Antibody variants against a Leptospira lipoprotein

On the target, a TIGR04452 family lipoprotein from Leptospira, the antibody Fv covers helices and adjoining loops where hydrophobic side chains mix with polar and acidic ones. All structures and outcomes here are computed, not measured.

Target: MKHKIKIILFTIFINYCSITGYEGEKGSEVKKSLSELLISLALADNNTESNLIIVNIFLNRIEDKTYYREDPVADCKKRISYLFLRILDSNFTFQINCNLKAKGYFN

Starting design: VH: QVQLVQSGAEVKKPGASVKVSCKAFGYNFYVLLMHWVRQAPGQGLEWVGWIVPNVAITRYAQKFQGRVTMTRDTSISTAYMELSRLRSDDTAVYYCARNEAGYFSIVLAYWGQGTMVTVSS VL: DIQMTQSPSSVSASVGDRVTIACQASQSISSYLNWYQQRPGKAPQLLIYKASTLQSGVPSRFSGSGSGTDFTLTINSLQPEDFATYYCQQNSNNPLTFGGGTKLEIK

This is the structural model for those sequences.
């Protein structure tokens, strides 16, 4: 019970931004936009504490200064958005199935 | 202080539409689900649906599918429920209620004051 | 859909009595059951969530128990302000569903 406030406050503090002008989306902005979606999804389900842990693990894999290809980011947002339609269905499992692709300085 | 303030009572004829508003105060409207629940006079509570303000994705009870539309305007922290093709048995008090995830469960912790919608010839 | 059956539909009691209200789900809902109080002319108010946890500010004379399909709300030492209608509601599966209500009357 008391962990709910800690997890919510911890998750809400995940927001950072820096915009450079590189092609693609900077990881800090990707993390911010995905965090808004994923926090909303995690808070809409009954297993909020474990869902927020899953969200944090996923978001921490996104590198703030790396640029990510826009189409995989858009697809990721679309996949997450569709999960809202299945919240509290008997076959719903909270999972983040996103394949983000870093542009990197070579791509 | 969390508060949900709803629009005033409406009187409608069968076949018309009604749009009820729910303005939210004191919390991050964008993140938490907003539910709509109705109560016909002398009857129990009936869940109508929810909206996720972040993405405007909605889920409706099957009974209302095709007649209800839930929307929101995040710039003014306001949710809306529109019910079309009204029938006399849609006469009810319509409540908005906020989800509260901090209890590790989906809970309707805060309720608006209710909006009476009367459908009569 | 999960049907929630409340019993009794009404109960008459005196101040100081102990009252028990039952709620049965048509399939297991684990502990995802909430109790609401509705006073005449007012919006419902949350009393208990996750079967047995009291909402902040709710008097300790209220208690909830149960898991799976069978749940009870108990009011010890009934007070004048407790005369209201009580609803159970499951949040295990969409659609969210309420019991039919139990009206608690004086006398």
């Amino acid at each position: 019970m008391k962990h709910k406030i800690k997890i919510i406050l911890f998750t809400i503090f995940i927001n950072y931004c820096s915009i450079t002008g590189y092609e693609g989306e900077k990881g800090s902005e990707v993390k911010k936009s995905l965090s808004e979606l994923l926090i909303s999804l995690a808070l809409a389900d009954n297993n909020t504490e474990s869902n927020l842990i899953i969200v944090n693990i996923f978001l921490n894999r996104i590198e703030d200064k790396t640029y990510y290809r826009e189409d995989p980011v858009a697809d990721c947002k679309k996949r997450i958005s569709y999960l809202f339609l299945r919240i509290l269905d008997s076959n719903f499992t909270f999972q983040i199935n996103c394949n983000l692709k870093a542009k990197g300085y070579f791509n | 202080q969390v508060q949900l303030v709803q629009s005033g009572a409406e009187v409608k004829k069968p076949g018309a539409s009604v749009k009820v508003s729910c303005k939210a105060f004191g919390y991050n409207f964008y993140v938490l689900l907003m539910h709509w629940v109705r109560q016909a006079p002398g009857q129990g509570l009936e869940w109508v649906g929810w909206i996720v303000p972040n993405v405007a994705i909605t889920r409706y009870a099957q009974k209302f599918q095709g007649r209800v539309t839930m929307t929101r305007d995040t710039s003014i922290s306001t949710a809306y429920m529109e019910l079309s093709r009204l029938r006399s048995d849609d006469t009810a008090v319509y409540y908005c209620a906020r989800n509260e995830a901090g209890y590790f469960s989906i809970v309707l912790a805060y309720w608006g004051q209710g909006t009476m919608v009367t459908v009569s010839s | 859909d999960i049907q929630m059956t409340q019993s009794p539909s009404s109960v008459s009691a005196s101040v100081g009595d102990r009252v028990t209200i039952a709620c049965q789900a048509s399939q297991s809902i684990s502990s995802y059951l909430n109790w609401y109080q509705q006073r005449p002319g007012k919006a419902p108010q949350l009393l208990i969530y996750k079967a047995s946890t009291l909402q902040s500010g709710v008097p300790s004379r209220f208690s909830g128990s149960g898991s799976g399909t069978d749940f009870t709300l108990t009011i010890n030492s009934l007070q004048p302000e407790d005369f209201a209608t009580y609803y159970c509601q499951q949040n295990s599966n969409n659609p969210l569903t309420f019991g039919g209500g139990t009206k608690l009357e004086i006398k």

Numbering is sequential along each chain. Binder residues are marked heavy-chain or light-chain, and all others belong to the target. Each trial is compared with the baseline, the best design so far.

1. Problem: What is the predicted effect of heavy-chain V52Y on binding? Solution: Strongly negative. This CDR-H2 valine rests against target F84, and the variant has no reliable pose. Tyrosine is probably too large for the space.

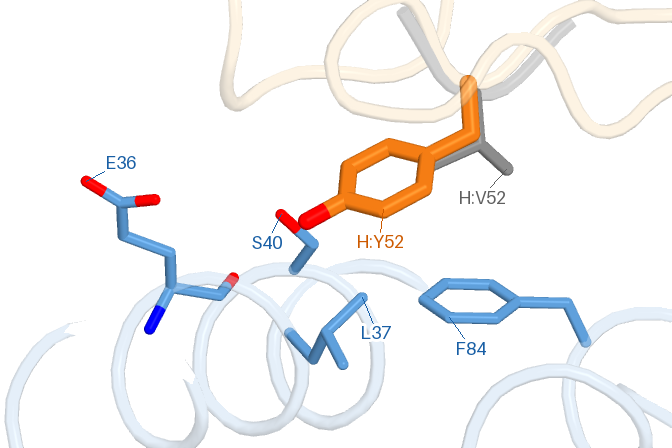
Heavy-chain V52Y on the baseline pose, with the old side chain gray, the new one orange and target E36, L37, S40 and F84 blue. These views use one predicted model apiece and draw its polar contacts as dashes; the text goes by what most predictions agree on, which may be fewer bonds.

2. Problem: Assume heavy-chain G102W and light-chain Y49V are introduced. Is binding predicted to drop? Solution: Yes, sharply. Neither the CDR-H3 glycine nor the framework tyrosine holds a lasting target contact, so the contacts do not explain why the variant cannot be placed with confidence.

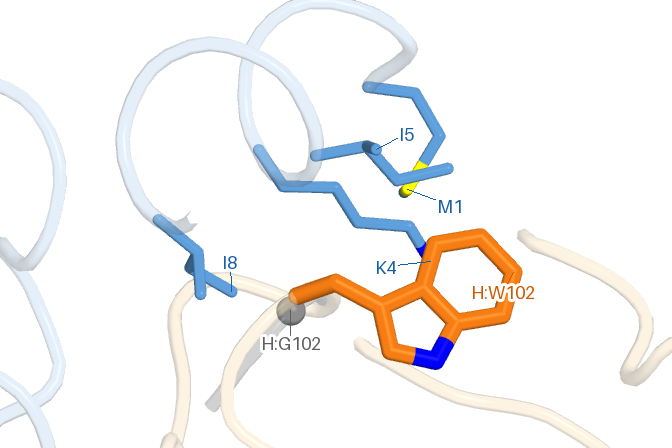
Heavy-chain G102W on the baseline pose, with target M1, K4, I5 and I8.

3. Problem: With heavy-chain N54Y and heavy-chain N99F, is the antibody predicted to bind less or more avidly? Solution: Far less avidly. The first asparagine, in CDR-H2, hydrogen-bonds to target S40 and the E36 backbone, and the second, in CDR-H3, to the L43 backbone. The variant's pose is uncertain. Rings may disrupt these bonds, though neither change is tested alone.

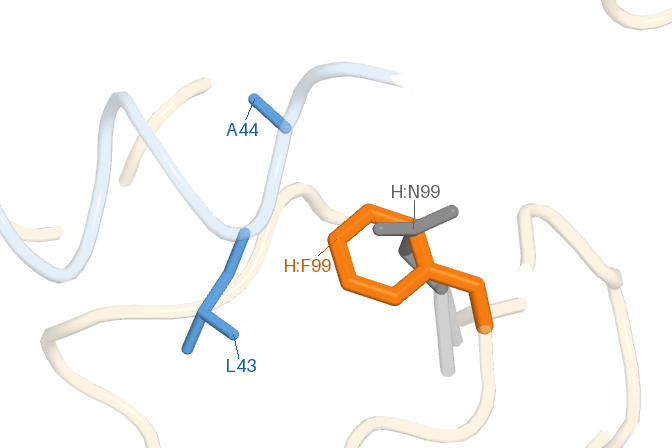
Heavy-chain N99F on the baseline pose, with target L43 and A44.

4. Problem: Does light-chain Y32R improve complementarity at the interface? Solution: No, predicted binding worsens. The CDR-L1 tyrosine lies against target N46 and hydrogen-bonds to N47. Arginine yields no dependable pose, perhaps because a flexible, charged side chain replaces the ring poorly.

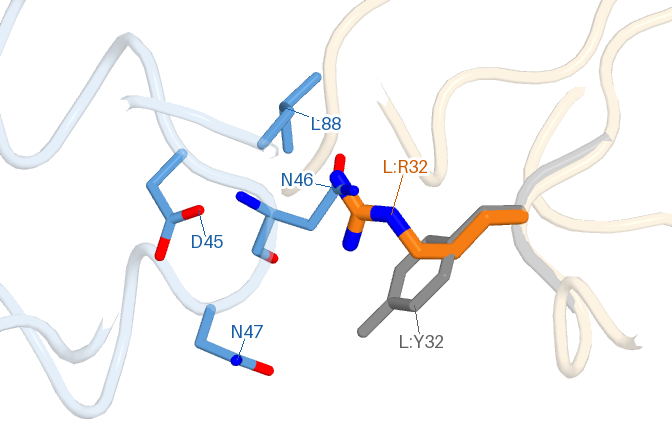
Light-chain Y32R on the baseline pose, with target D45, N46, N47 and L88.

5. Problem: Does heavy-chain I57Y give the target a stronger partner? Solution: No, a much weaker one is predicted. The CDR-H2 isoleucine nestles against target S81, F84 and L85. With tyrosine the pose is unresolved, suggesting that this patch favors a compact aliphatic group.

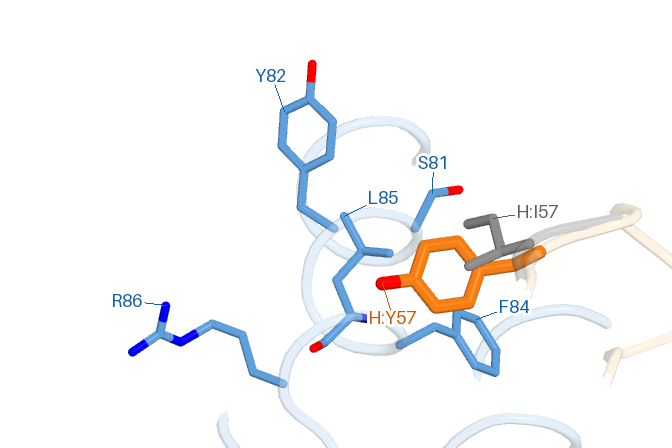
Heavy-chain I57Y on the baseline pose, with target S81, F84 and L85.

6. Problem: What is the predicted effect of heavy-chain S105V with light-chain L96F? Solution: Strongly negative. The CDR-H3 serine only grazes target N46, as the CDR-L3 leucine does L88. The variant has no trustworthy pose, possibly because added bulk at either site crowds the loops.

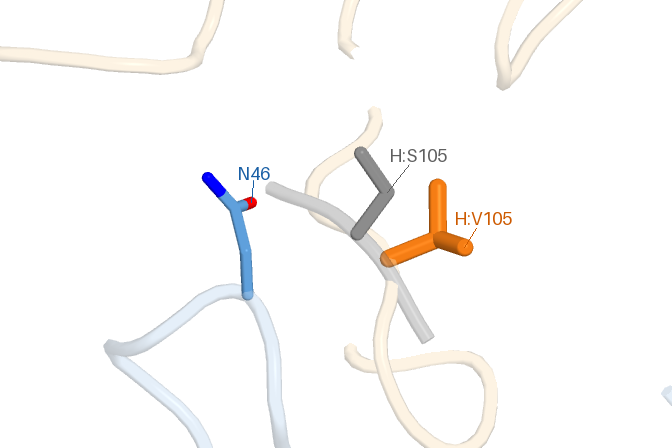
Heavy-chain S105V on the baseline pose, with target N46.

7. Problem: Assume light-chain N94Y is introduced. Is binding predicted to drop? Solution: No, it is predicted to rise, and the change joins the baseline. The CDR-L3 asparagine hydrogen-bonds to the backbone of target I87 and L88 and leans on L88. Tyrosine still meets L88 but bonds to the A44 backbone instead. Bridging these parts of the site may outweigh losses elsewhere, including the bond from heavy-chain N54 to target S40.

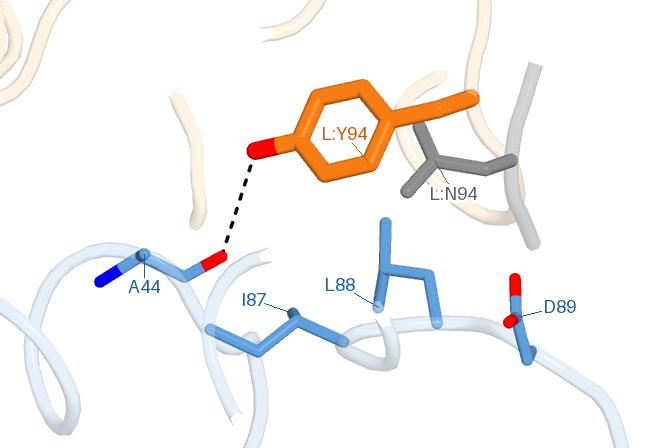
Light-chain N94Y with target A44, I87, L88 and D89.

8. Problem: Is the heavy-chain V52I variant expected to bind less or more avidly than the baseline? Solution: Less avidly. Isoleucine keeps target F84 and also reaches S40, but CDR-H3 contacts shift: heavy-chain A101 leaves target L43, and heavy-chain S105 loses a hydrogen bond to N46. As with tyrosine, there seems to be little room beyond valine.

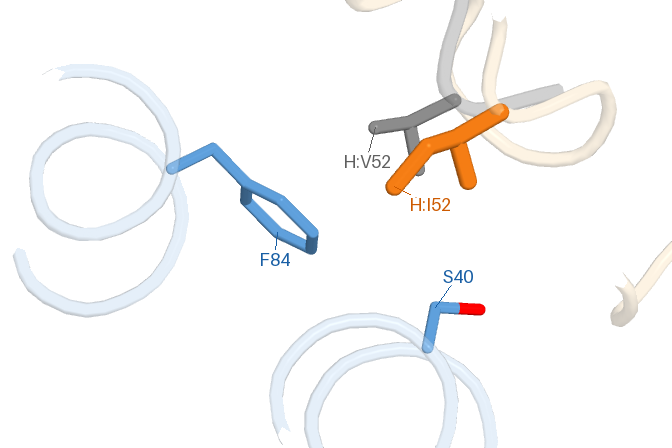
Heavy-chain V52I with target S40 and F84.

9. Problem: Do heavy-chain L32G and light-chain N93S improve complementarity? Solution: Yes, predicted binding improves greatly, and both join the baseline. In CDR-H1, leucine's contact with target L43 gives way to a hydrogen bond from the glycine backbone to S40, and heavy-chain N28 gains a bond to E36. The CDR-L3 position only brushes L88 before and after. Glycine may let its loop settle closer, but the two changes' contributions cannot be separated.

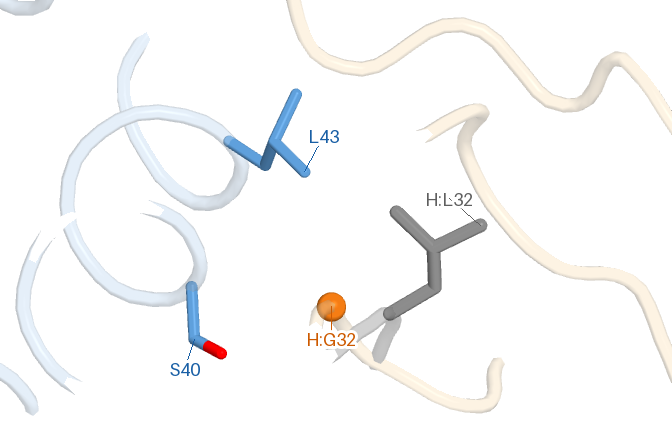
Heavy-chain L32G with target S40 and L43.

10. Problem: Does light-chain Y32V give the target a stronger partner? Solution: No, a far weaker one is predicted. Valine scarcely reaches target N46, where tyrosine lies snugly, and heavy-chain I106 loses A44 and D45. Together with the arginine result, this suggests that the ring supports this part of the interface.

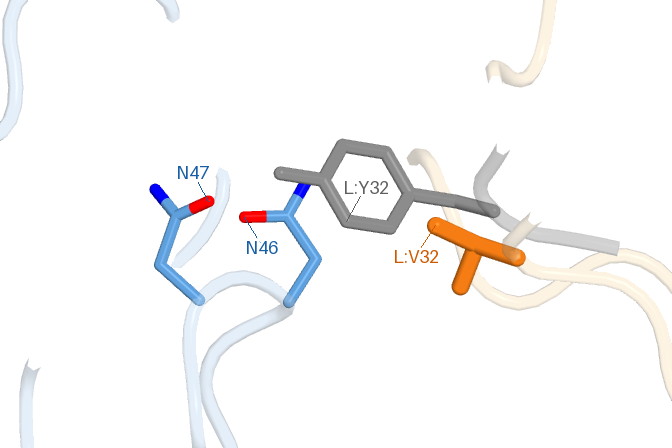
Light-chain Y32V with target N46 and N47.

11. Problem: What is the predicted effect of heavy-chain N28R? Solution: Neutral, so the baseline stands. The CDR-H1 asparagine's hydrogen bond to target E36 disappears, and arginine finds no stable contact despite its complementary charge. That bond appears dispensable.

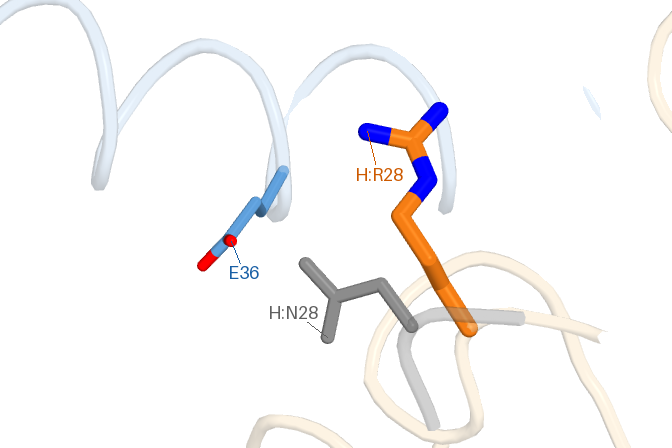
Heavy-chain N28R with target E36.

12. Problem: Assume heavy-chain I106M is introduced. Is binding predicted to drop? Solution: Yes, steeply. The CDR-H3 isoleucine sits against target A44 and D45. The variant adopts a different pose, with methionine against L52 and its backbone bonded to E49. A longer, more flexible side chain may fail to anchor the original arrangement.

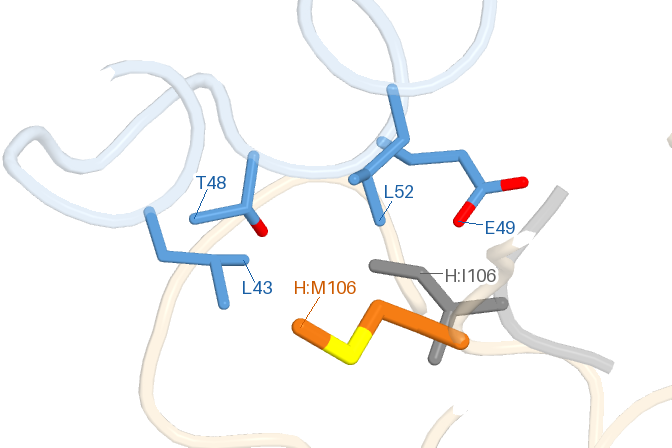
Heavy-chain I106M, the baseline laid onto the variant's pose, with target L43, T48, E49 and L52.

13. Problem: Is the heavy-chain Y103R variant predicted to bind less or more avidly? Solution: More avidly, and it becomes the baseline. The CDR-H3 tyrosine skims target L43, T48 and L52, while arginine skims T48, E49 and L52. Heavy-chain Y30 also regains contact with target E36. Attraction to acidic E49 may help, but such light contacts leave the cause unclear.

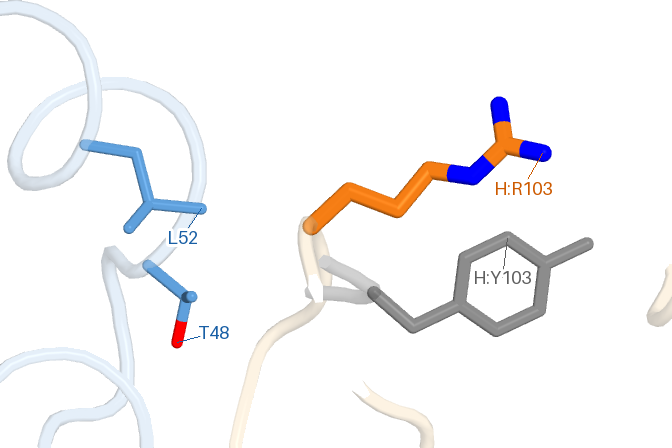
Heavy-chain Y103R with target T48 and L52.

14. Problem: Does heavy-chain G32K improve complementarity? Solution: No, predicted binding worsens greatly. Lysine meets target L43, as leucine does in the starting design, and S40 loses its bonds to the backbone at heavy-chain positions 30 and 32. New contacts, including a salt bridge from heavy-chain R103 to target E49, do not compensate. A long side chain here probably displaces the loop.

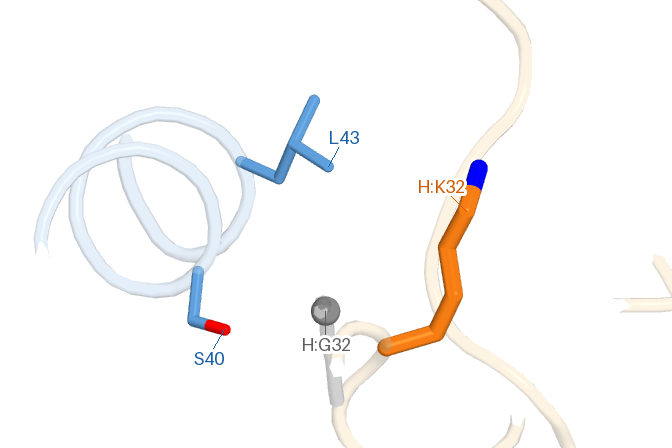
Heavy-chain G32K with target S40 and L43.

15. Problem: Does heavy-chain I106L give the target a stronger partner? Solution: No, a much weaker one is predicted. Leucine contacts target L88 in place of A44 and D45. Heavy-chain R59 loses its salt bridge to D89, while heavy-chain N99 and light-chain Y94 lose their bonds to the target backbone. Since methionine also fares badly, isoleucine's branch close to the backbone probably matters.

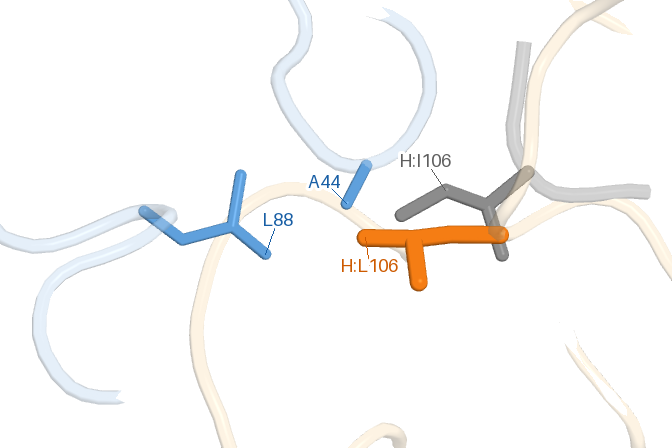
Heavy-chain I106L, the baseline laid onto the variant's pose, with target A44 and L88.

The best design, from trial 13, combines heavy-chain L32G, heavy-chain Y103R, light-chain N93S and light-chain N94Y. It is predicted to bind far better than the start, with a confidently modelled interface.

Final design: VH: QVQLVQSGAEVKKPGASVKVSCKAFGYNFYVGLMHWVRQAPGQGLEWVGWIVPNVAITRYAQKFQGRVTMTRDTSISTAYMELSRLRSDDTAVYYCARNEAGRFSIVLAYWGQGTMVTVSS VL: DIQMTQSPSSVSASVGDRVTIACQASQSISSYLNWYQQRPGKAPQLLIYKASTLQSGVPSRFSGSGSGTDFTLTINSLQPEDFATYYCQQNSSYPLTFGGGTKLEIK

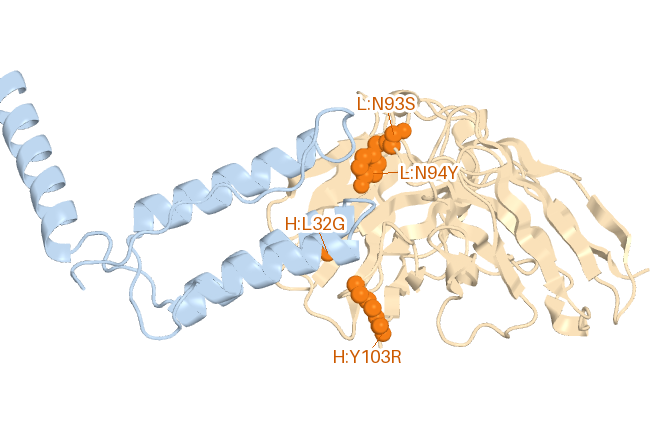
The final complex, with the target pale blue, the binder pale orange and side chains that differ from the start as orange spheres.

What does this target want from a binder? Against target F84, the predictions favor compact hydrophobic side chains, heavy-chain V52 and heavy-chain I57, with heavy-chain R59 nearby to pair with D89. Along the stretch from target S40 to D45, they favor glycine at heavy-chain 32, a hydrogen-bonding asparagine at heavy-chain 99 and isoleucine at heavy-chain 106. Tyrosine suits light-chain 32, against target N46, and light-chain 94, between A44 and L88. Arginine is preferred to tyrosine at heavy-chain 103, near target E49.

The predictions disfavor extra bulk facing F84, a long side chain at heavy-chain 32, loss of the ring at light-chain 32, and even conservative replacements at heavy-chain 106.